Side-Chain Substitutions in a Minibinder Against a Multiubiquitin Domain-Containing Protein

The target was a multiubiquitin domain-containing protein from an unclassified Hydrogenophaga, and the sequence used may represent one domain of it. The site lay across strand residues Tyr54, Lys56, Val82, Thr83 and Leu84, together with loop residues that included Asp23, Lys24, Gln61, Pro62, Arg64 and Pro85 through Asp87.

Target sequence: MTAENTSAAKDSDRKQVYKITIDKVHFDVLQPLISGAALLQLAGKVPVDQFGVYIKRKGAQPERIGLDEDVDLREPGVEHFVTLPLDQTEG

Starting minibinder of 87 residues: QKKKKVNYNNAFNVRKFIQIAIQIARVVKKIKDKEELKNLRKRIKQYLKILEKLKAKAKDEKEKKKLEDILEKFEILEFILDAKLKQ

All structures and effects described here were predicted by computation, and none was tested experimentally. The binder met the target with its first and third helices. Each step introduced one or more substitutions into the template, meaning the best design up to that point, and was judged against it.

1. The first step combined A25T, E68D and I80V. In the template, binder Ala25 rested against target Leu84, Pro85 and Leu86, Glu68 formed a salt bridge with target Lys24, and Ile80 grazed target Tyr54 and Leu86. With these substitutions, the modelled association with the target deteriorated sharply. The variant could not be placed reliably. A branched threonine might have crowded the target's loop, or the shorter aspartate and valine might have fallen short of their partners, but these effects could not be separated.

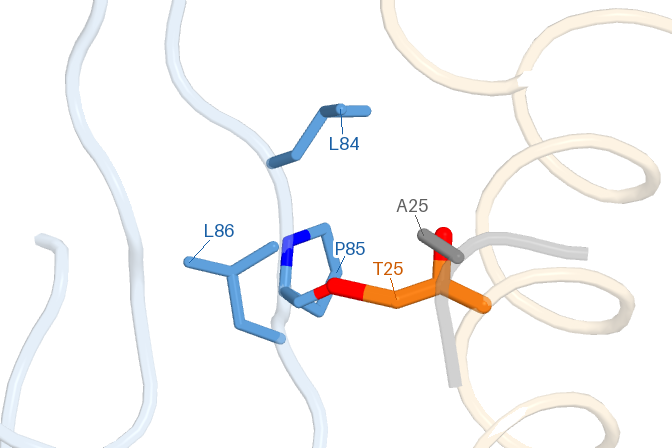
A25T is shown beside target Leu84, Pro85 and Leu86, with the old side chain in gray, the new one in orange and the target's residues in blue. These views use one predicted model apiece and draw its polar contacts as dashes; the description keeps to bonds found in a majority of the models.

2. I76M changed a third-helix isoleucine that sat in a hydrophobic patch formed by target Tyr54, Pro62, Val82 and Leu84. The predicted effect on binding was strongly negative. No dependable bound structure emerged. Methionine is also nonpolar, but it is longer, unbranched and more flexible, which suggested that the patch selected for shape as well as hydrophobicity.

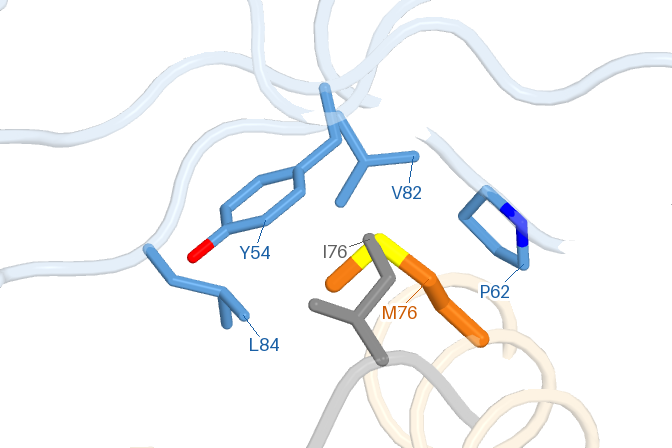
I76M is shown with target Tyr54, Pro62, Val82 and Leu84.

3. E75D shortened a third-helix glutamate that formed a salt bridge with target Lys56. The variant's computed affinity for the target decreased. Asp75 made no stable contact, and binder Ala25 also lost its contact with target Leu86. Since the charge was preserved, the likely costs were the shorter reach of aspartate and its weaker tendency to form a helix.

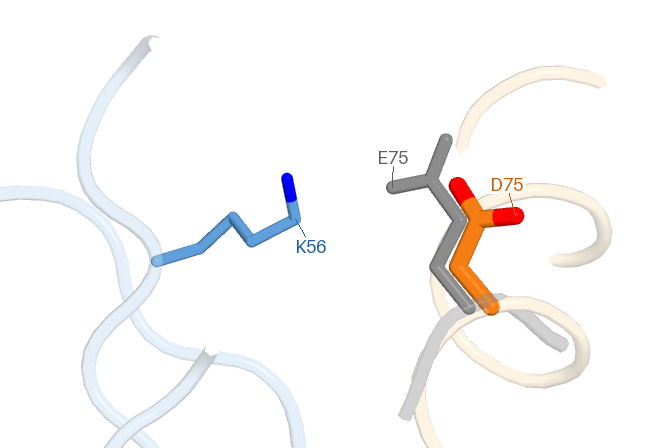
E75D is shown with target Lys56.

4. A25F placed an aromatic ring on the first helix, where a methyl group had met target Leu84, Pro85 and Leu86. Once it was in the sequence, affinity was expected to be much lower. The binder's position became uncertain. Alanine probably allowed the helix to approach the target's loop so closely that no room remained for a ring, even beside nonpolar neighbors.

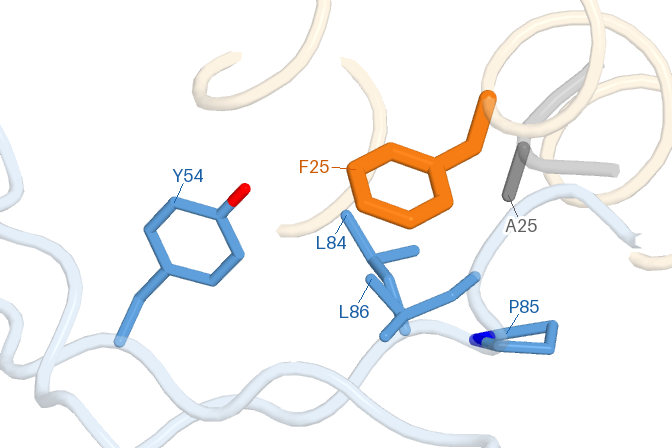
A25F is shown with target Tyr54, Leu84, Pro85 and Leu86.

5. K65H, K73N and I76R were made together on the third helix. Lys65 had lightly touched target Lys24 and His26, and Ile76 had occupied the hydrophobic patch. Lys73 had formed a salt bridge with target Asp23, donated a hydrogen bond to the backbone of target Thr83 and lain against target Leu84. In the prediction, the combination appeared to impair binding severely. No trustworthy complex was obtained. A charge in the nonpolar patch and the loss of the long Lys73 side chain were both plausible causes.

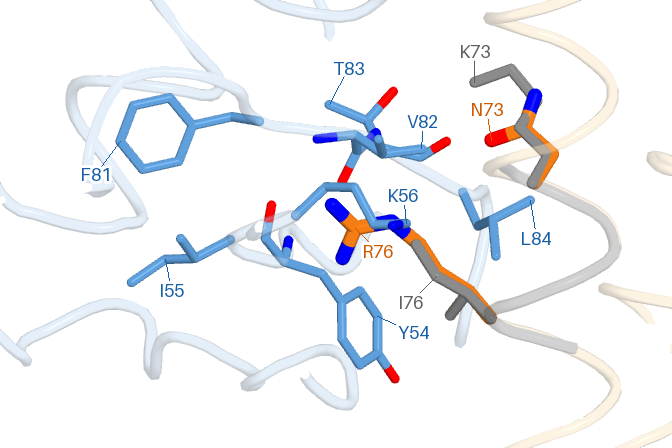
I76R and K73N are shown with target Tyr54, Ile55, Lys56, Phe81, Val82, Thr83 and Leu84, with the variant superimposed on the template's pose.

6. K73A alone cut back the lysine that engaged target Asp23, Thr83 and Leu84. With this substitution, the predicted association weakened greatly. The variant had no well-defined placement. Lysine offers a charged tip for polar partners and a hydrocarbon stem for packing, and alanine presumably could replace neither.

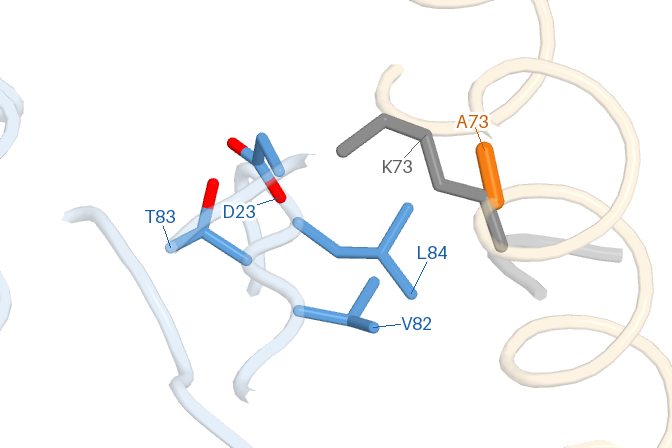
K73A is shown with target Asp23, Val82, Thr83 and Leu84, with the variant overlaid on the template's pose.

7. E75W replaced the glutamate paired with target Lys56 by a large aromatic residue. The computed effect on binding was negative. Despite its size, Trp75 found no lasting partner on the target. As with aspartate, the salt bridge seemed to have been given up without compensation.

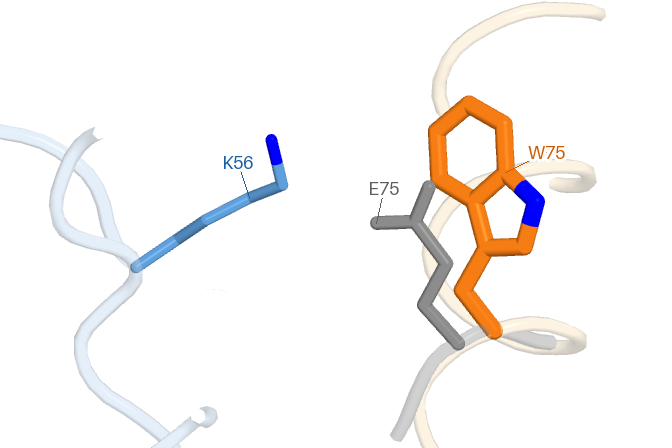
E75W is shown with target Lys56.

8. I76F exchanged the isoleucine among target Tyr54, Pro62, Val82 and Leu84 for phenylalanine. The variant's predicted affinity decreased steeply. Its contacts could not be assigned with confidence. A rigid ring had fared as poorly as the flexible methionine, supporting the inference that the patch suited a compact, branched side chain.

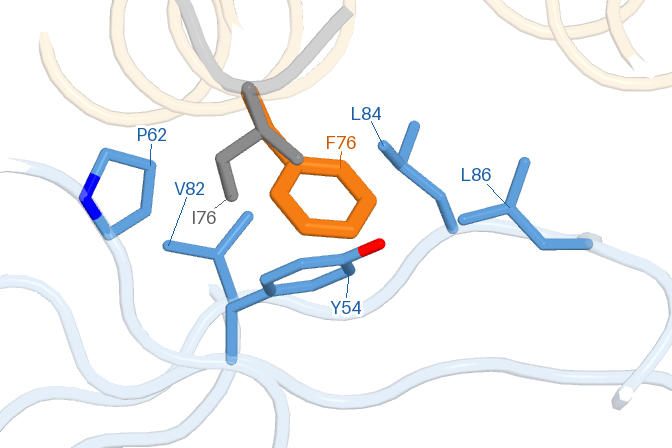
I76F is shown with target Tyr54, Pro62, Val82, Leu84 and Leu86, with the variant superimposed on the template's pose.

9. K65D reversed the charge of a third-helix residue that lay at the rim of the interface, just brushing target Lys24 and His26. Once it was in the sequence, affinity was predicted to be higher, and this variant became the template. Asp65 itself only grazed target Lys24, but binder Glu68 now packed against that lysine. Replacing a positive charge with a negative one near Lys24 probably made the local electrostatics more favorable.

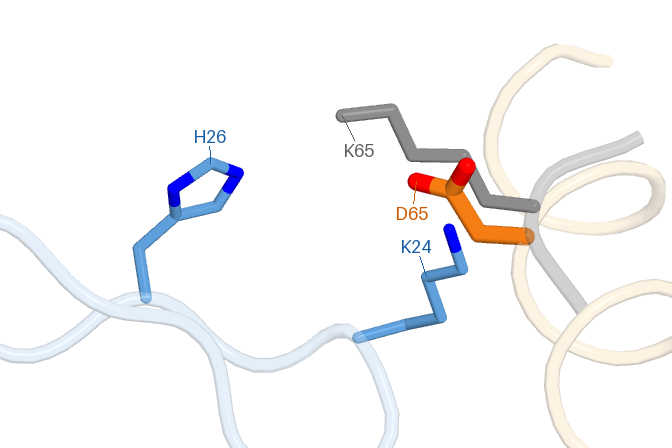
K65D is shown with target Lys24 and His26.

10. A25F was introduced into the new template, in which Ala25 touched target Leu84 and Pro85. In the model, it appeared to impair binding drastically. Again no credible arrangement of the two proteins was found. The change at position 65 had apparently done nothing to relieve the crowding inferred in step 4.

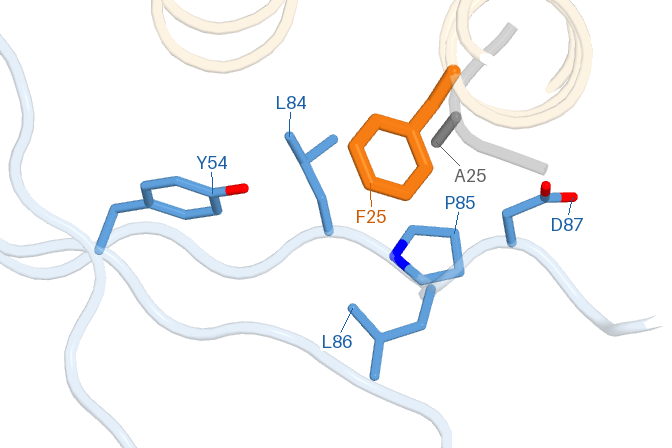
A25F is shown with target Tyr54, Leu84, Pro85, Leu86 and Asp87.

11. D65T put a neutral residue in place of the aspartate that skimmed target Lys24. With this substitution, the modelled association seemed to hold, and the template kept Asp65. Thr65 packed against Lys24 while binder Glu68 ceased to do so, and binder Glu75 recovered a salt bridge with target Lys56 that had lapsed in the template. Because a neutral residue served about as well, the gain in step 9 may have owed more to removing lysine than to adding an acid.

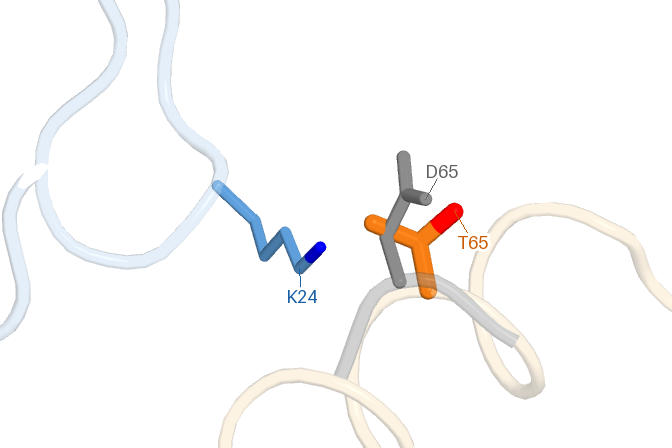
D65T is shown with target Lys24.

12. E72D shortened a third-helix glutamate that formed a salt bridge with target Lys24 and leaned on target Lys56 and Val82. The predicted effect on binding was roughly neutral, so Glu72 was retained. Asp72 preserved the packing but lost the salt bridge, while binder Glu75 gained one with target Lys56. One ion pair may have compensated for the other.

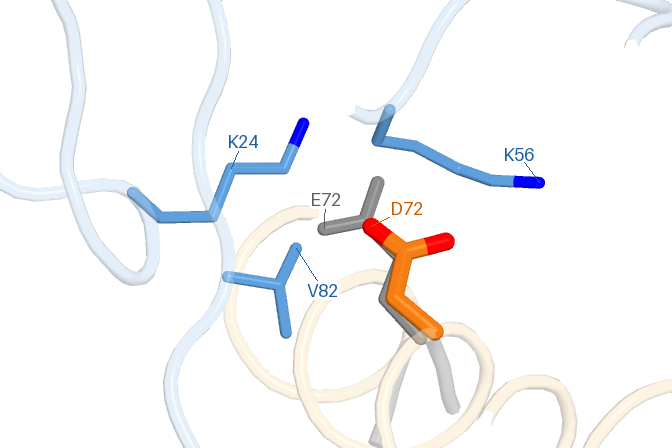
E72D is shown with target Lys24, Lys56 and Val82.

13. K73I substituted a branched hydrocarbon for the lysine that contacted target Asp23, Thr83 and Leu84. The variant's computed affinity fell by a wide margin. No reliable binding mode remained. Isoleucine could in principle pack against leucine, but it can supply neither the salt bridge nor the side-chain hydrogen bond, so the lysine's amino group was probably important.

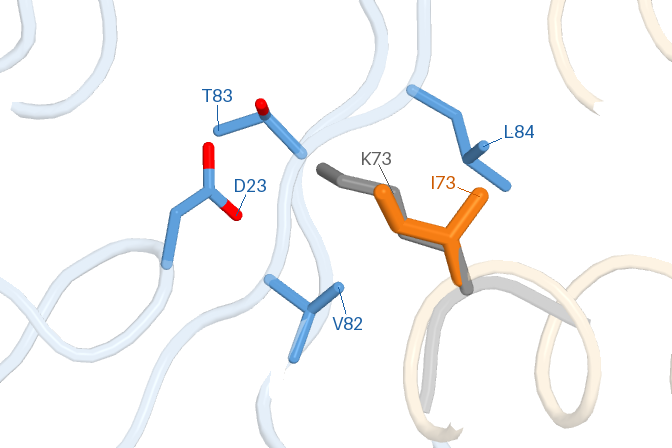
K73I is shown with target Asp23, Val82, Thr83 and Leu84, with the variant overlaid on the template's pose.

14. This step combined K73H, E75Q and I80M. In the template, Lys73 held target Asp23, Thr83 and Leu84, Glu75 only just reached target Lys56, and Ile80 rested on target Leu86. Once all three were in the sequence, expected affinity was far lower. The complex could not be modelled with confidence. Histidine is shorter than lysine and mostly uncharged at neutral pH, so the result agreed with the earlier losses at position 73, although the other substitutions could have contributed.

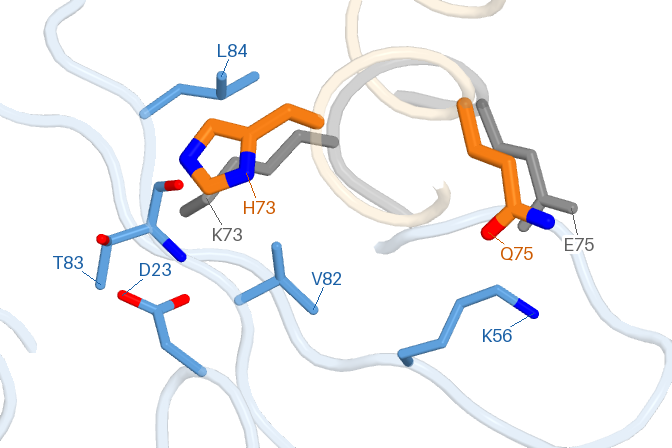
K73H and E75Q are shown with target Asp23, Lys56, Val82, Thr83 and Leu84, with the variant superimposed on the template's pose.

15. I76S introduced a small polar side chain where isoleucine met target Tyr54, Pro62, Val82 and Leu84. It appeared to impair predicted binding greatly. The binder had no clear orientation on the target. Serine would probably have left the nonpolar patch uncovered. Since larger residues had also fared badly, a close fit seemed the best explanation for the preference for isoleucine.

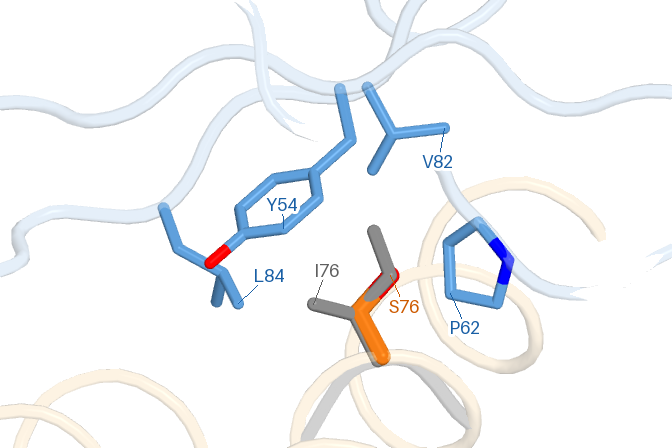
I76S is shown with target Tyr54, Pro62, Val82 and Leu84, with the variant overlaid on the template's pose.

16. I22D, Q23A and D69N were introduced together. On the binder's first helix, Ile22 had touched target Pro85, and Gln23 had made no persistent contact. On the third, Asp69 had pressed against target Asp23, bringing two negative charges close. With these substitutions, the predicted association improved, and all three passed into the template. Asn69 formed a hydrogen bond with target Asp23 and packed against it and target Lys24. Binder Asp22 still touched Pro85, and binder Ala23 had no regular partner. Turning a repulsion into a hydrogen bond was a plausible reason for the gain, but D69N was not examined alone.

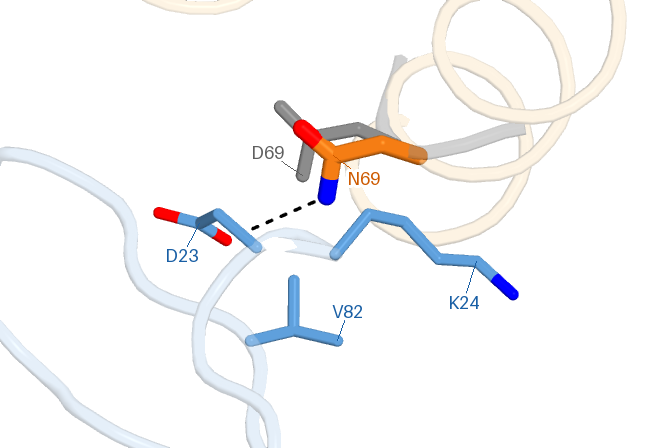
D69N is shown with target Asp23, Lys24 and Val82.

17. E68Q, N69W and L77F altered the third helix. Glu68 had lain against target Lys24 and formed a salt bridge with target Lys56, Asn69 had hydrogen-bonded to target Asp23, and Leu77 had touched target Leu84. The computed effect on binding was strongly negative. No convincing complex was available to show why. The loss of polar interactions and the bulk of two new aromatic residues were both possible causes.

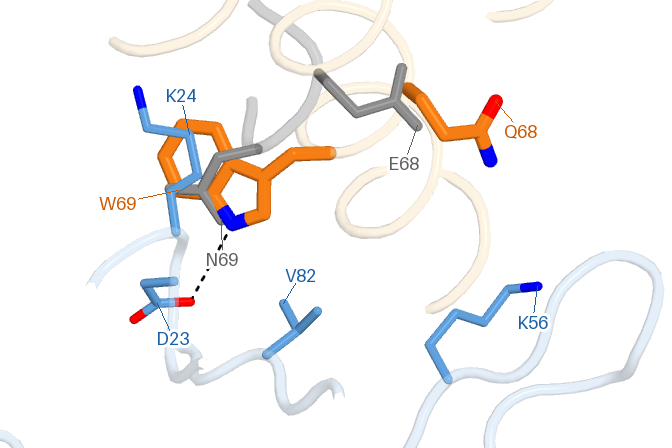
N69W and E68Q are shown with target Asp23, Lys24, Lys56 and Val82.

18. I80A trimmed the third-helix isoleucine that rested on target Leu86. The variant's predicted affinity decreased. Ala80 made no sustained contact, and the neighboring binder Phe79 lost its packing against target Pro62. The isoleucine therefore seemed both to cover Leu86 and to help seat this end of the helix.

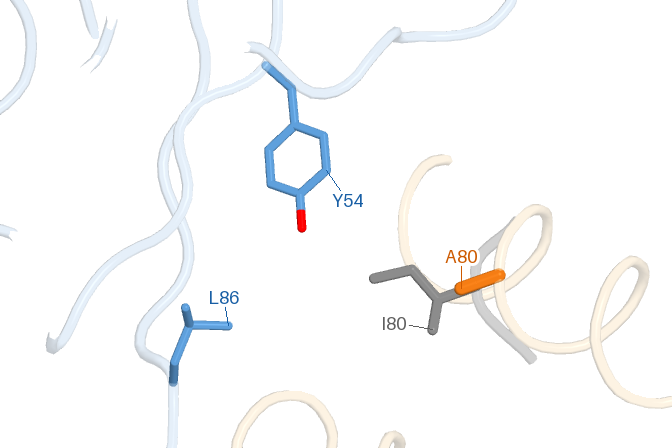
I80A is shown with target Tyr54 and Leu86.

19. K29T, I76F and L77R were combined. Lys29, on the first helix, had donated a hydrogen bond to the backbone of target Asp87 while lying near the like charge of target Arg64. Ile76 had filled the hydrophobic patch, and Leu77 had adjoined target Leu84. Once these substitutions were in the sequence, affinity was predicted to be much lower. The bound geometry was unresolved. I76F had caused a large predicted loss by itself in step 8 and may have sufficed here, so little could be inferred about the other two.

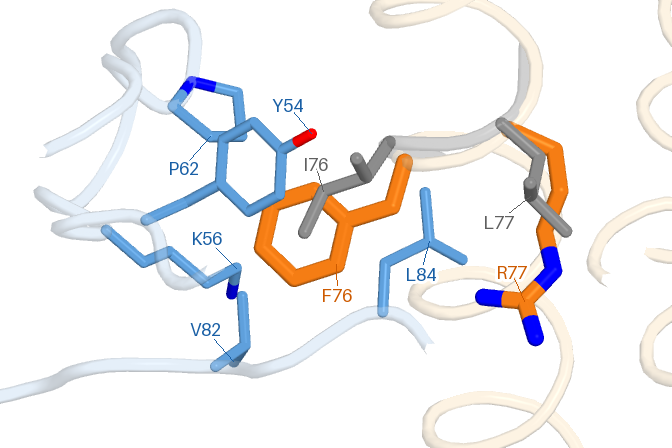
I76F and L77R are shown with target Tyr54, Lys56, Pro62, Val82 and Leu84.

The best design was the template established in step 16, which carried I22D, Q23A, K65D and D69N. It was predicted to bind far better than the starting design, and its interface was modelled with confidence.

Final sequence: QKKKKVNYNNAFNVRKFIQIADAIARVVKKIKDKEELKNLRKRIKQYLKILEKLKAKAKDEKEKDKLENILEKFEILEFILDAKLKQ

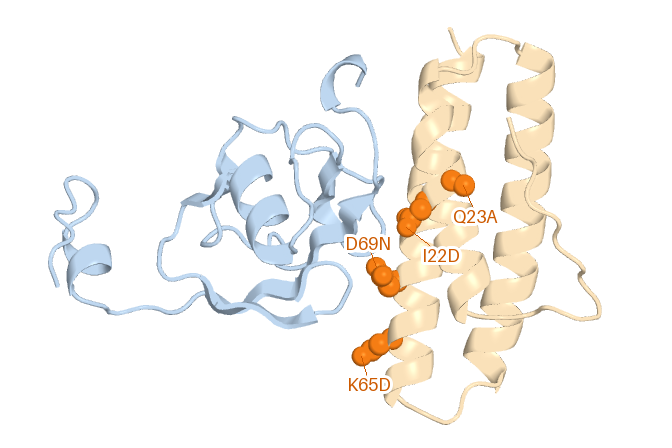
The whole final complex is shown with the target in pale blue, the binder in pale orange and the side chains that differ from the start as orange spheres.

The predictions favored a closely fitted nonpolar center with a lysine beside it. Binder position 76 called for isoleucine against target Tyr54, Pro62, Val82 and Leu84, since methionine, phenylalanine and serine each brought a large loss. Position 73 called for lysine, which reached target Asp23 and the backbone of Thr83, and neither alanine nor isoleucine could replace it. Position 25 favored a small residue over an aromatic one against target Leu84 through Leu86, whereas position 80 favored a nonpolar side chain long enough to reach target Leu86. Binder Leu77 and Phe79 extended this surface, although neither was varied alone.

At the rim, the predictions favored acidic or neutral polar residues facing target Lys24 and Lys56. Binder position 65 accepted aspartate or threonine, position 72 accepted either acid, and position 75 did better with glutamate than with aspartate or tryptophan. Asparagine at position 69 suited target Asp23, though it was assessed only alongside other substitutions. The features to avoid were added bulk or lost packing in the center, removal of Lys73 and, probably, like charges opposite target Asp23 and Lys24.